The surface this binder covers on its target, an L,D-TPase catalytic domain-containing protein from the FCB group, is part strand and part helix, with exposed greasy side chains next to a cluster of charges.

Target sequence: MNRTLLLLGLLLLPVPLAADEGARHRSLLTQLTAARQRLVTPYIVIDTRDNRVLLRDSEHQIMRQAVAATGAARRFEGPKRYKHNWMFSTPKGRFQVLRKVKDPIWTRPEWDFVEAGEEIPVFAEDPRRFQRGILGSYAIYFLKDIMIHGTLYELNLGKSITHGCVRVEAQDLSYLYENVETGWPVYVF

Starting binder: MTEEERRKKRDKRLTKAVLLLNELIELFPDSDGTDFKDIDMEELASKEDSVKNLLKIKKDYVENQ

Co-folded model of the target and the binder:
């Protein structure tokens, strides 16, 4: 039994799983149509249509709203020798805050080398893989290589232009870093 | 409609989309959620029968496995 079934059991009156699917559906219908069910923790919404990051409390009130740059949703094909195809999008779905980093060092992903016309370094410790200061003062990761971070190019905020990461201006980033905790949900729409 | 009113209506729709996405993930416990990347959760949240449509998605998914 996975965590998803336990959450369903916590949210509903006991309904026999196999005995009355109609009652389960009606109970779910009642909960969802109310749109009033609170979450356990605060959470983040990454809104790729209006290019915003929202920090909301568990009762869905907005604690902070940040203008953002989000993924361009474009495909990129690398040279044949690497046999890689990348989708430069901010992935949609439900994630969680994995870690927060102060003064982050960016580890360049392979697509960055390829897009720059550079050879992908062979060794993991190659200094060309690491850049300081590119991400601003903080990074908030919600996928292995995708984060909310700062930018030197505030003119592009409010546009869907990144390779997938979410860029916000420095003051909004500082607020998020100070108020967001590891494990909080991140929803991308 | 003013921009503030549009934004407020949108924010309410996003709340419903969050709740629907949570339920969608729980209906498919073996999924990591990436199987649903093509579902427009905000569009689904805009409909009066959004839960009914969510349950239809589950039925179609089960029948096509």
């Amino acid at each position: 039994m996975n965590r998803t079934l336990l959450l369903l059991g916590l949210l509903l009156l006991p309904v026999p799983l196999a005995a009355d699917e109609g009652a389960r559906h009606r109970s779910l219908l009642t909960q969802l149509t109310a749109a009033r069910q609170r979450l356990v923790t605060p959470y983040i919404v990454i809104d790729t249509r209006d290019n915003r990051v929202l920090l909301r409390d568990s009762e869905h009130q907005i604690m902070r709203q940040a203008v953002a740059a989000t993924g361009a949703a474009r495909r990129f094909e690398g040279p044949k020798r690497y046999k890689h195809n990348w989708m430069f999008s901010t992935p949609k779905g439900r994630f969680q805050v994995l870690r927060k980093v102060k003064d982050p060092i960016w580890t360049r992903p392979e697509w960055d080398f390829v897009e720059a016309g550079e050879e992908i370094p062979v060794f993991a410790e190659d200094p060309r893989r690491f850049q300081r200061g590119i991400l601003g003062s903080y990074a908030i990761y919600f996928l292995k290589d995708i984060m909310i971070h700062g930018t030197l190019y505030e003119l592009n905020l409010g546009k869907s232009i990144t390779h997938g990461c979410v860029r916000v201006e420095a003051q909004d980033l500082s607020y998020l870093y100070e108020n967001v905790e590891t494990g909080w949900p991140v929803y991308v729409f | 409609m003013t921009e503030e009113e549009r934004r407020k209506k949108r924010d309410k729709r996003l709340t419903k989309a969050v709740l629907l996405l949570n339920e969608l993930i729980e209906l498919f416990p073996d999924s990591d959620g990436t199987d649903f990347k093509d579902i427009d959760m905000e569009e689904l949240a805009s409909k009066e029968d959004s839960v009914k449509n969510l349950l239809k998605i589950k039925k179609d998914y089960v029948e096509n496995q």

The binder's first helix lies across the target's Tyr187 and Phe189, close to the charged Asp47, Arg49, Asp50 and Arg52. Its third helix meets the target helix carrying His25 and Leu32. All structures and binding effects here are computed, and it would take experiments to confirm them. Each variant makes replacements in the best binder so far, the template.

Which binds more strongly, the template or a variant with leucine 19 to histidine and aspartate 40 to asparagine? The template is predicted to. Leu19 rests against the target's Ala35 and Gln37, whereas His19 hydrogen bonds to the target's His60 in a shifted pose. Neutral Asn40 gives up a salt bridge to the target's Arg49. Either change could be responsible.

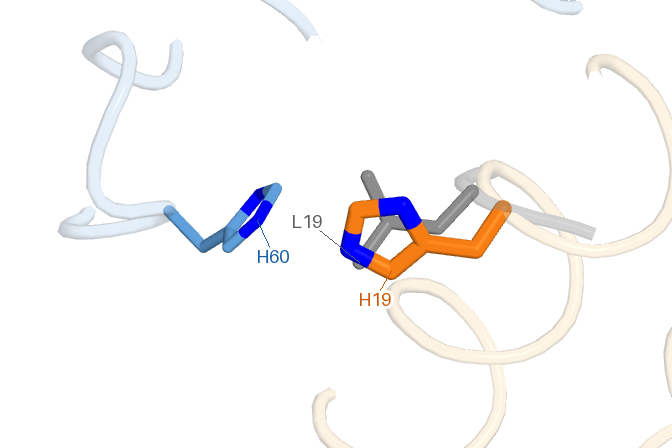
Leucine 19 to histidine beside the target's His60, with the old binder laid onto the new pose, the old side chain gray, the new one orange and target residues blue. Here and below, any dashes link polar atoms that lie close in one sampled model; some don't hold up in repeat predictions, and the text doesn't count them.

What do leucine 14 to alanine and proline 29 to alanine do to the strength of the complex? They are predicted to weaken it greatly, and no reliable binding arrangement emerges. Leu14 sits against the target's Phe189, while Pro29 has no lasting contact. Trimming the leucine plausibly leaves a hydrophobic gap, though losing a rigid proline could also matter.

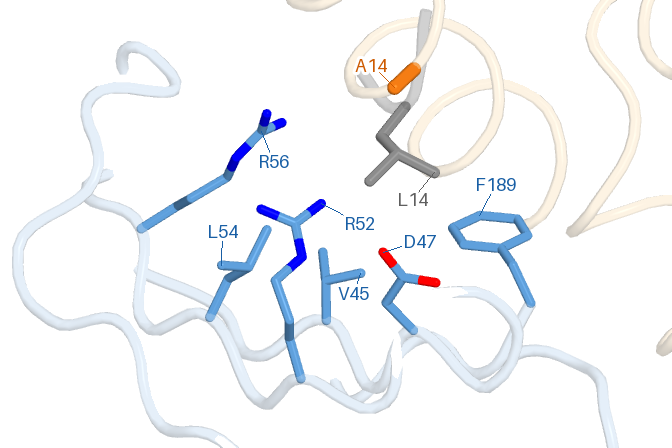
Leucine 14 to alanine on the earlier pose, among target residues including Val45, Leu54 and Phe189.

What happens to affinity with leucine 19 to histidine and leucine 27 to phenylalanine? Predicted affinity falls steeply, and the binder's placement becomes uncertain. Leu27 has no stable target contact to lose. Both variants with His19 fare poorly, hinting that a nonpolar residue better suits the spot by the target's Ala35, but neither tests it alone.

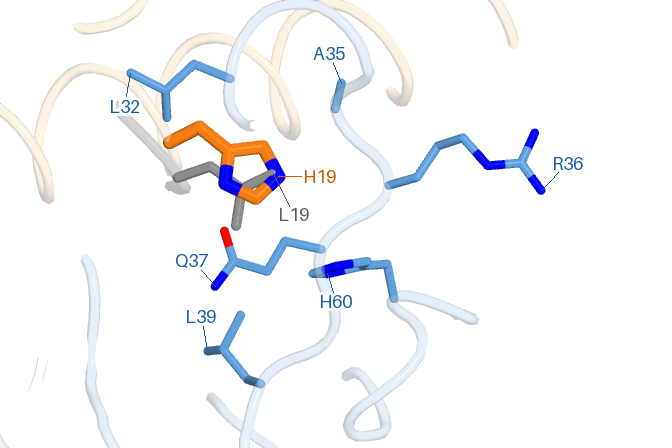
Leucine 19 to histidine on the earlier pose, near the target's Leu32, Ala35 and Gln37.

How do leucine 20 to isoleucine and proline 29 to lysine rank against the template? The two binders look equivalent in the prediction. The pose shifts, and Ile20 lacks the leucine's contact with the target's Leu32, while the binder's Lys58 finds the target's Leu28. Position 29 stays out of steady contact. Proline is dispensable here, which casts more suspicion on the earlier loss of Leu14.

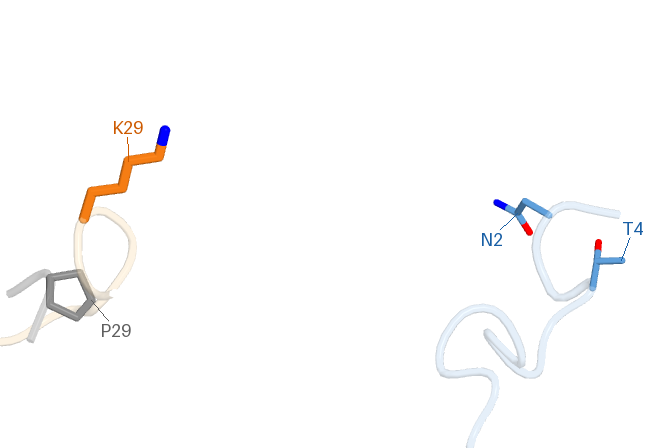
Proline 29 to lysine, with the target's Asn2 and Thr4.

What do threonine 2 to serine and asparagine 53 to glutamate do to the complex? They are predicted to strengthen it, and this variant becomes the template. Neither position holds a target contact before or after. Elsewhere, the binder's Asp49 gains a hydrogen bond to the target's His25, and its Arg6 loses a salt bridge to the target's Asp50. The contacts offer no clear explanation.

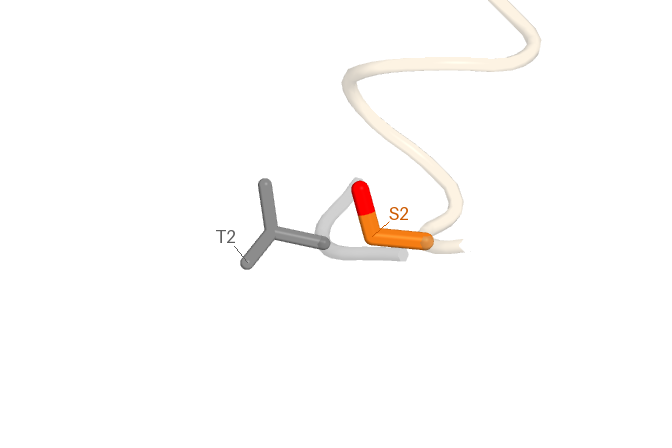
Threonine 2 to serine, with no target residue close enough to draw.

What happens to affinity when leucine 21 to isoleucine, asparagine 22 to threonine and glutamate 23 to methionine are introduced? Computed affinity falls. Position 21 trades the target's Gly93 and Arg94 for its Tyr187. Asn22 hydrogen bonds to both Arg94 and Tyr187, but the shorter-reaching Thr22 only grazes the tyrosine. Met23 gains contact with the target's Leu32, apparently too little to compensate.

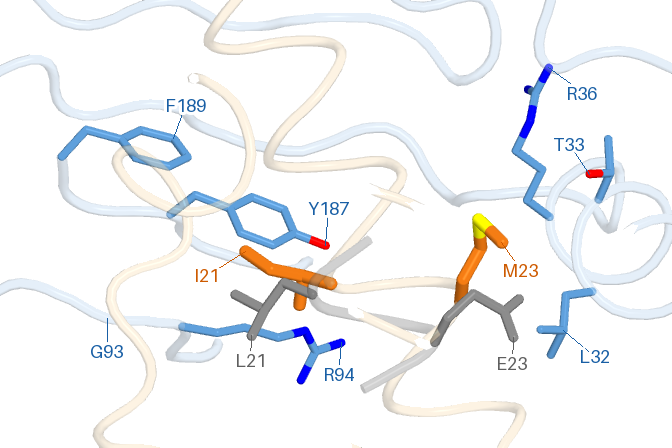
Leucine 21 to isoleucine and glutamate 23 to methionine, with target residues including Leu32, Arg94 and Tyr187.

Which is the stronger binder, the template or a variant with leucine 21 to tyrosine and glutamate 26 to tyrosine? Modelling favors the template. Tyr21 keeps the target's Arg94 but loses Gly93. Tyr26 reaches the target's Ala35, Arg36 and Leu39, where glutamate held nothing. However, the pose shifts and the binder's Val51 leaves the target's His25 and Leu28, so the new packing may come at the third helix's expense.

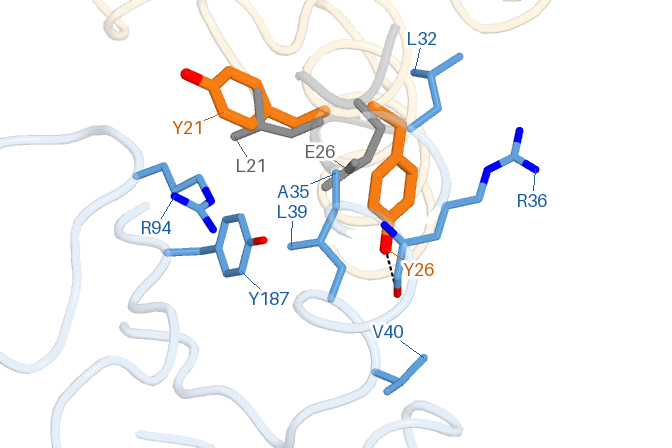
Leucine 21 to tyrosine and glutamate 26 to tyrosine near the target's Ala35, Leu39 and Arg94, with the old binder laid onto the new pose.

What do aspartate 11 to methionine and alanine 17 to leucine do to the complex? They weaken it markedly in the prediction. Asp11 forms a salt bridge with the target's Arg52 and a backbone hydrogen bond with its Arg56. Uncharged Met11 swaps these for contact with the target's Leu54 and Ile62. Leu17 still meets the target's Phe189, but the binder's Leu14 slips off that ring as the pose moves. Lost charge pairing and crowding are both plausible causes.

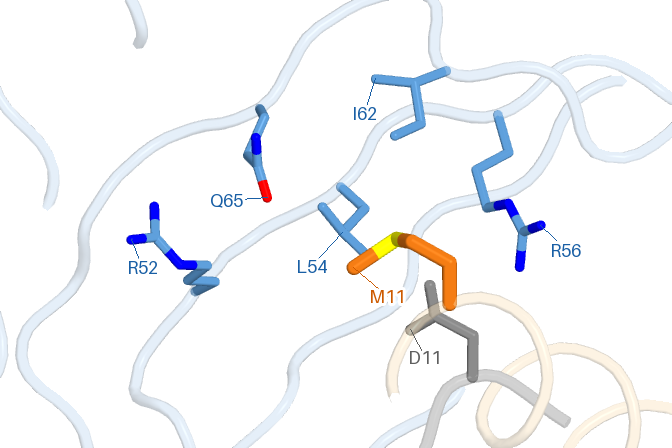
Aspartate 11 to methionine, with target residues including Arg52, Leu54, Arg56 and Ile62.

How does affinity respond to asparagine 22 to serine, valine 51 to phenylalanine and lysine 52 to serine? It is expected to fall. Ser22 keeps the hydrogen bond to the target's Tyr187 but not to Arg94. Val51 nestles among the target's His25, Leu28, Leu29 and Leu32, whereas Phe51 holds none of them, perhaps because its ring is too large. Position 52 only brushes the target either way.

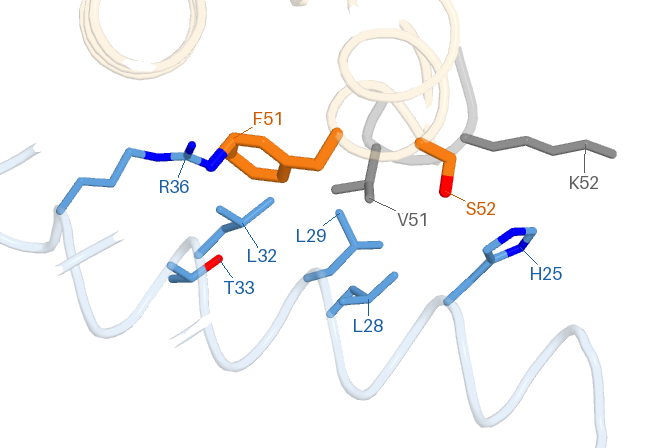
Valine 51 to phenylalanine and lysine 52 to serine, beside the target's His25, Leu28, Leu29 and Leu32.

How do leucine 21 to tyrosine and leucine 54 to isoleucine rank against the template? The template is predicted to bind more strongly. Tyr21 lies against the target's Arg94 and Tyr187, leaving Gly93, and position 54 loses its faint touch on the target's Leu28. The pose shifts, and the binder's Asp49 and Val51 both let go of the target's His25, suggesting a looser hold on that helix.

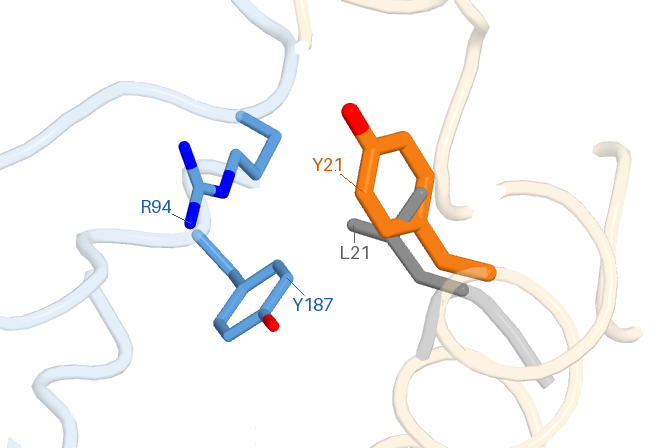
Leucine 21 to tyrosine with the target's Arg94 and Tyr187, the old binder laid onto the new pose.

What do glutamate 23 to asparagine, glutamate 26 to tyrosine and aspartate 32 to alanine do to the complex? They are predicted to weaken it severely, leaving no trustworthy pose. Glu23 merely grazes the target's Leu28, and the other two have no stable contact, so the contacts do not explain the drop. Removing three negative charges might affect the binder's fold or its long-range attraction to the target.

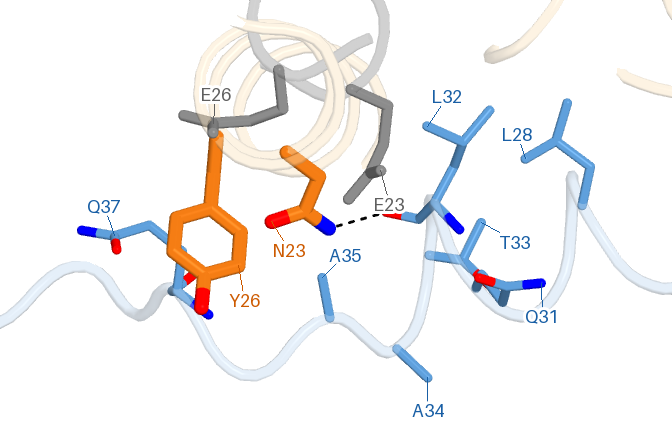
Glutamate 23 to asparagine and glutamate 26 to tyrosine, near target residues including Leu28, Leu32 and Ala35.

What happens to affinity with arginine 10 to glutamate and leucine 21 to tryptophan? Predicted affinity falls sharply, and the binder cannot be placed with confidence. Arg10 forms salt bridges with the target's Asp47 and Asp50, which a glutamate would be expected to repel. Tryptophan may also be too bulky for leucine's place by the target's Gly93 and Arg94.

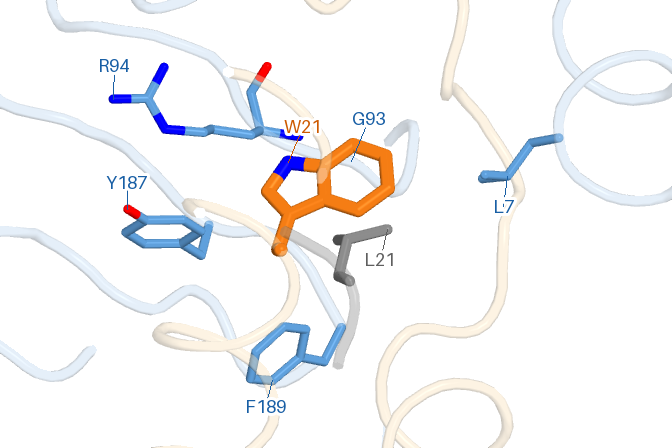
Leucine 21 to tryptophan, with target residues including Gly93, Arg94, Tyr187 and Phe189.

Which binds more strongly, the template or a variant with asparagine 22 to lysine, glutamate 42 to alanine and aspartate 49 to arginine? The template is predicted to, by a wide margin. Lys22 abandons the hydrogen bonds to the target's Arg94 and Tyr187 and leans on its Leu39. Ala42 loses a salt bridge to the target's Arg49, and the binder's new Arg49 drops the hydrogen bond to the target's His25. The pose shifts too. All three replacements make the binder more positive, probably a poor match for these arginines.

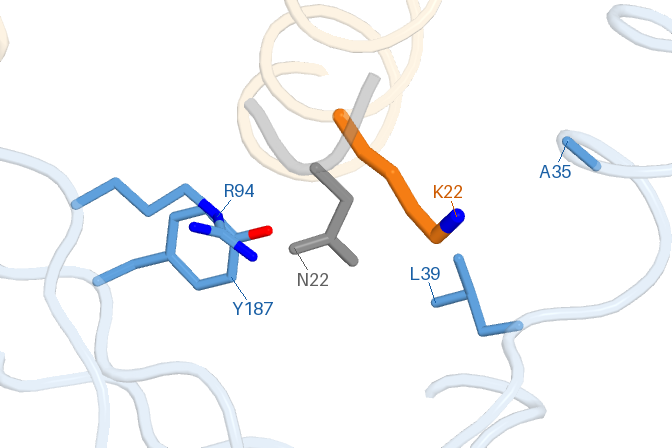
Asparagine 22 to lysine, with the target's Ala35, Leu39, Arg94 and Tyr187.

What do lysine 16 to leucine, leucine 21 to tyrosine and leucine 54 to isoleucine do to the complex? They are predicted to strengthen it, making this variant the template. Lys16 has no steady partner, but Leu16 settles against the target's His25, Leu28, Leu29 and Leu32. In the shifted pose, Tyr21 adds the target's Tyr187 and Phe189 to Gly93 and Arg94, and Ile54 reaches the target's Leu10 and Leu13. Those two replacements did worse without Leu16, so it makes the difference here, probably by burying the target helix's greasy face.

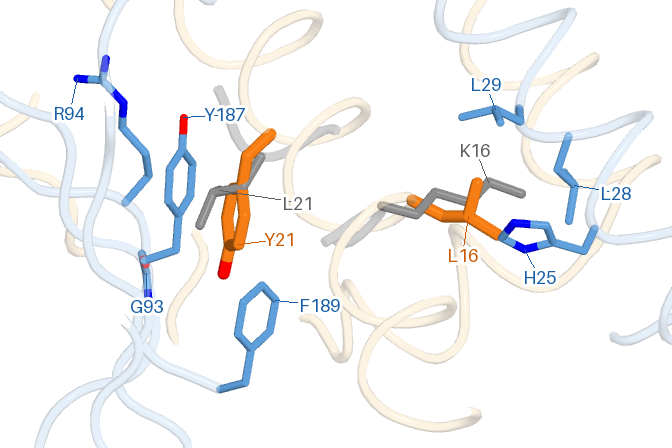
Lysine 16 to leucine and leucine 21 to tyrosine with target residues including His25, Leu28, Arg94 and Phe189, the old binder laid onto the new pose.

What happens to affinity with leucine 16 to lysine and aspartate 49 to lysine? Computed affinity falls steeply. Lys16 keeps none of the leucine's contacts, the pose moves, and the binder's Leu19 leaves the target's Leu32. Position 49 loses only a light touch on the target's Pro16. This fits a need for a hydrophobic residue at 16, though the charge reversal may contribute.

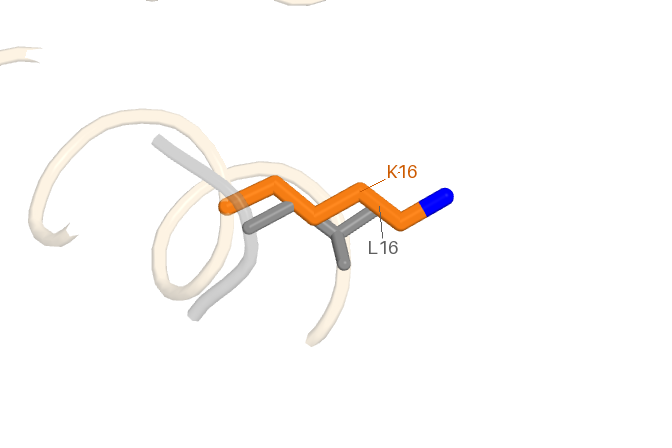
Leucine 16 to lysine, with the old binder laid onto the new pose and no target residue close enough to draw.

The best design overall carries Ser2, Leu16, Tyr21, Glu53 and Ile54. It is predicted to bind more strongly than the starting binder, with a confidently modelled interface.

Final binder: MSEEERRKKRDKRLTLAVLLYNELIELFPDSDGTDFKDIDMEELASKEDSVKEILKIKKDYVENQ

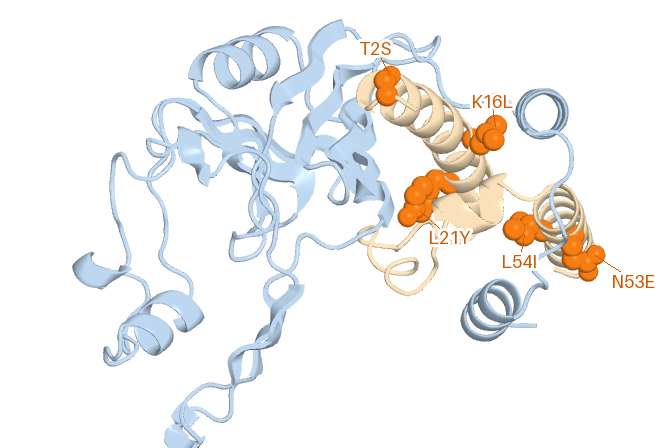
The whole final complex, with the target pale blue, the binder pale orange and side chains that differ from the start as orange spheres.

The predictions favor a binder that covers both of this target's hydrophobic patches. The best evidence is for leucine at binder position 16, facing the target's His25, Leu28, Leu29 and Leu32, with compact Val51 nearby. The target's Phe189 appears to suit the binder's Leu14 and small Ala17. Tyrosine at 21 spans the target's Arg94, Tyr187 and Phe189, but is favored only in the company of Leu16.

Around these patches, the predictions favor matched polar partners: the binder's Arg10 for the target's Asp47 and Asp50, Asp11 for its Arg52, Glu42 for its Arg49, and Asn22 for its Tyr187. They argue against removing or reversing those charges, placing histidine at 19, adding bulk at 17 or 51, or making binder position 49 positive. Because the replacements always come in groups, these cautions remain inferences.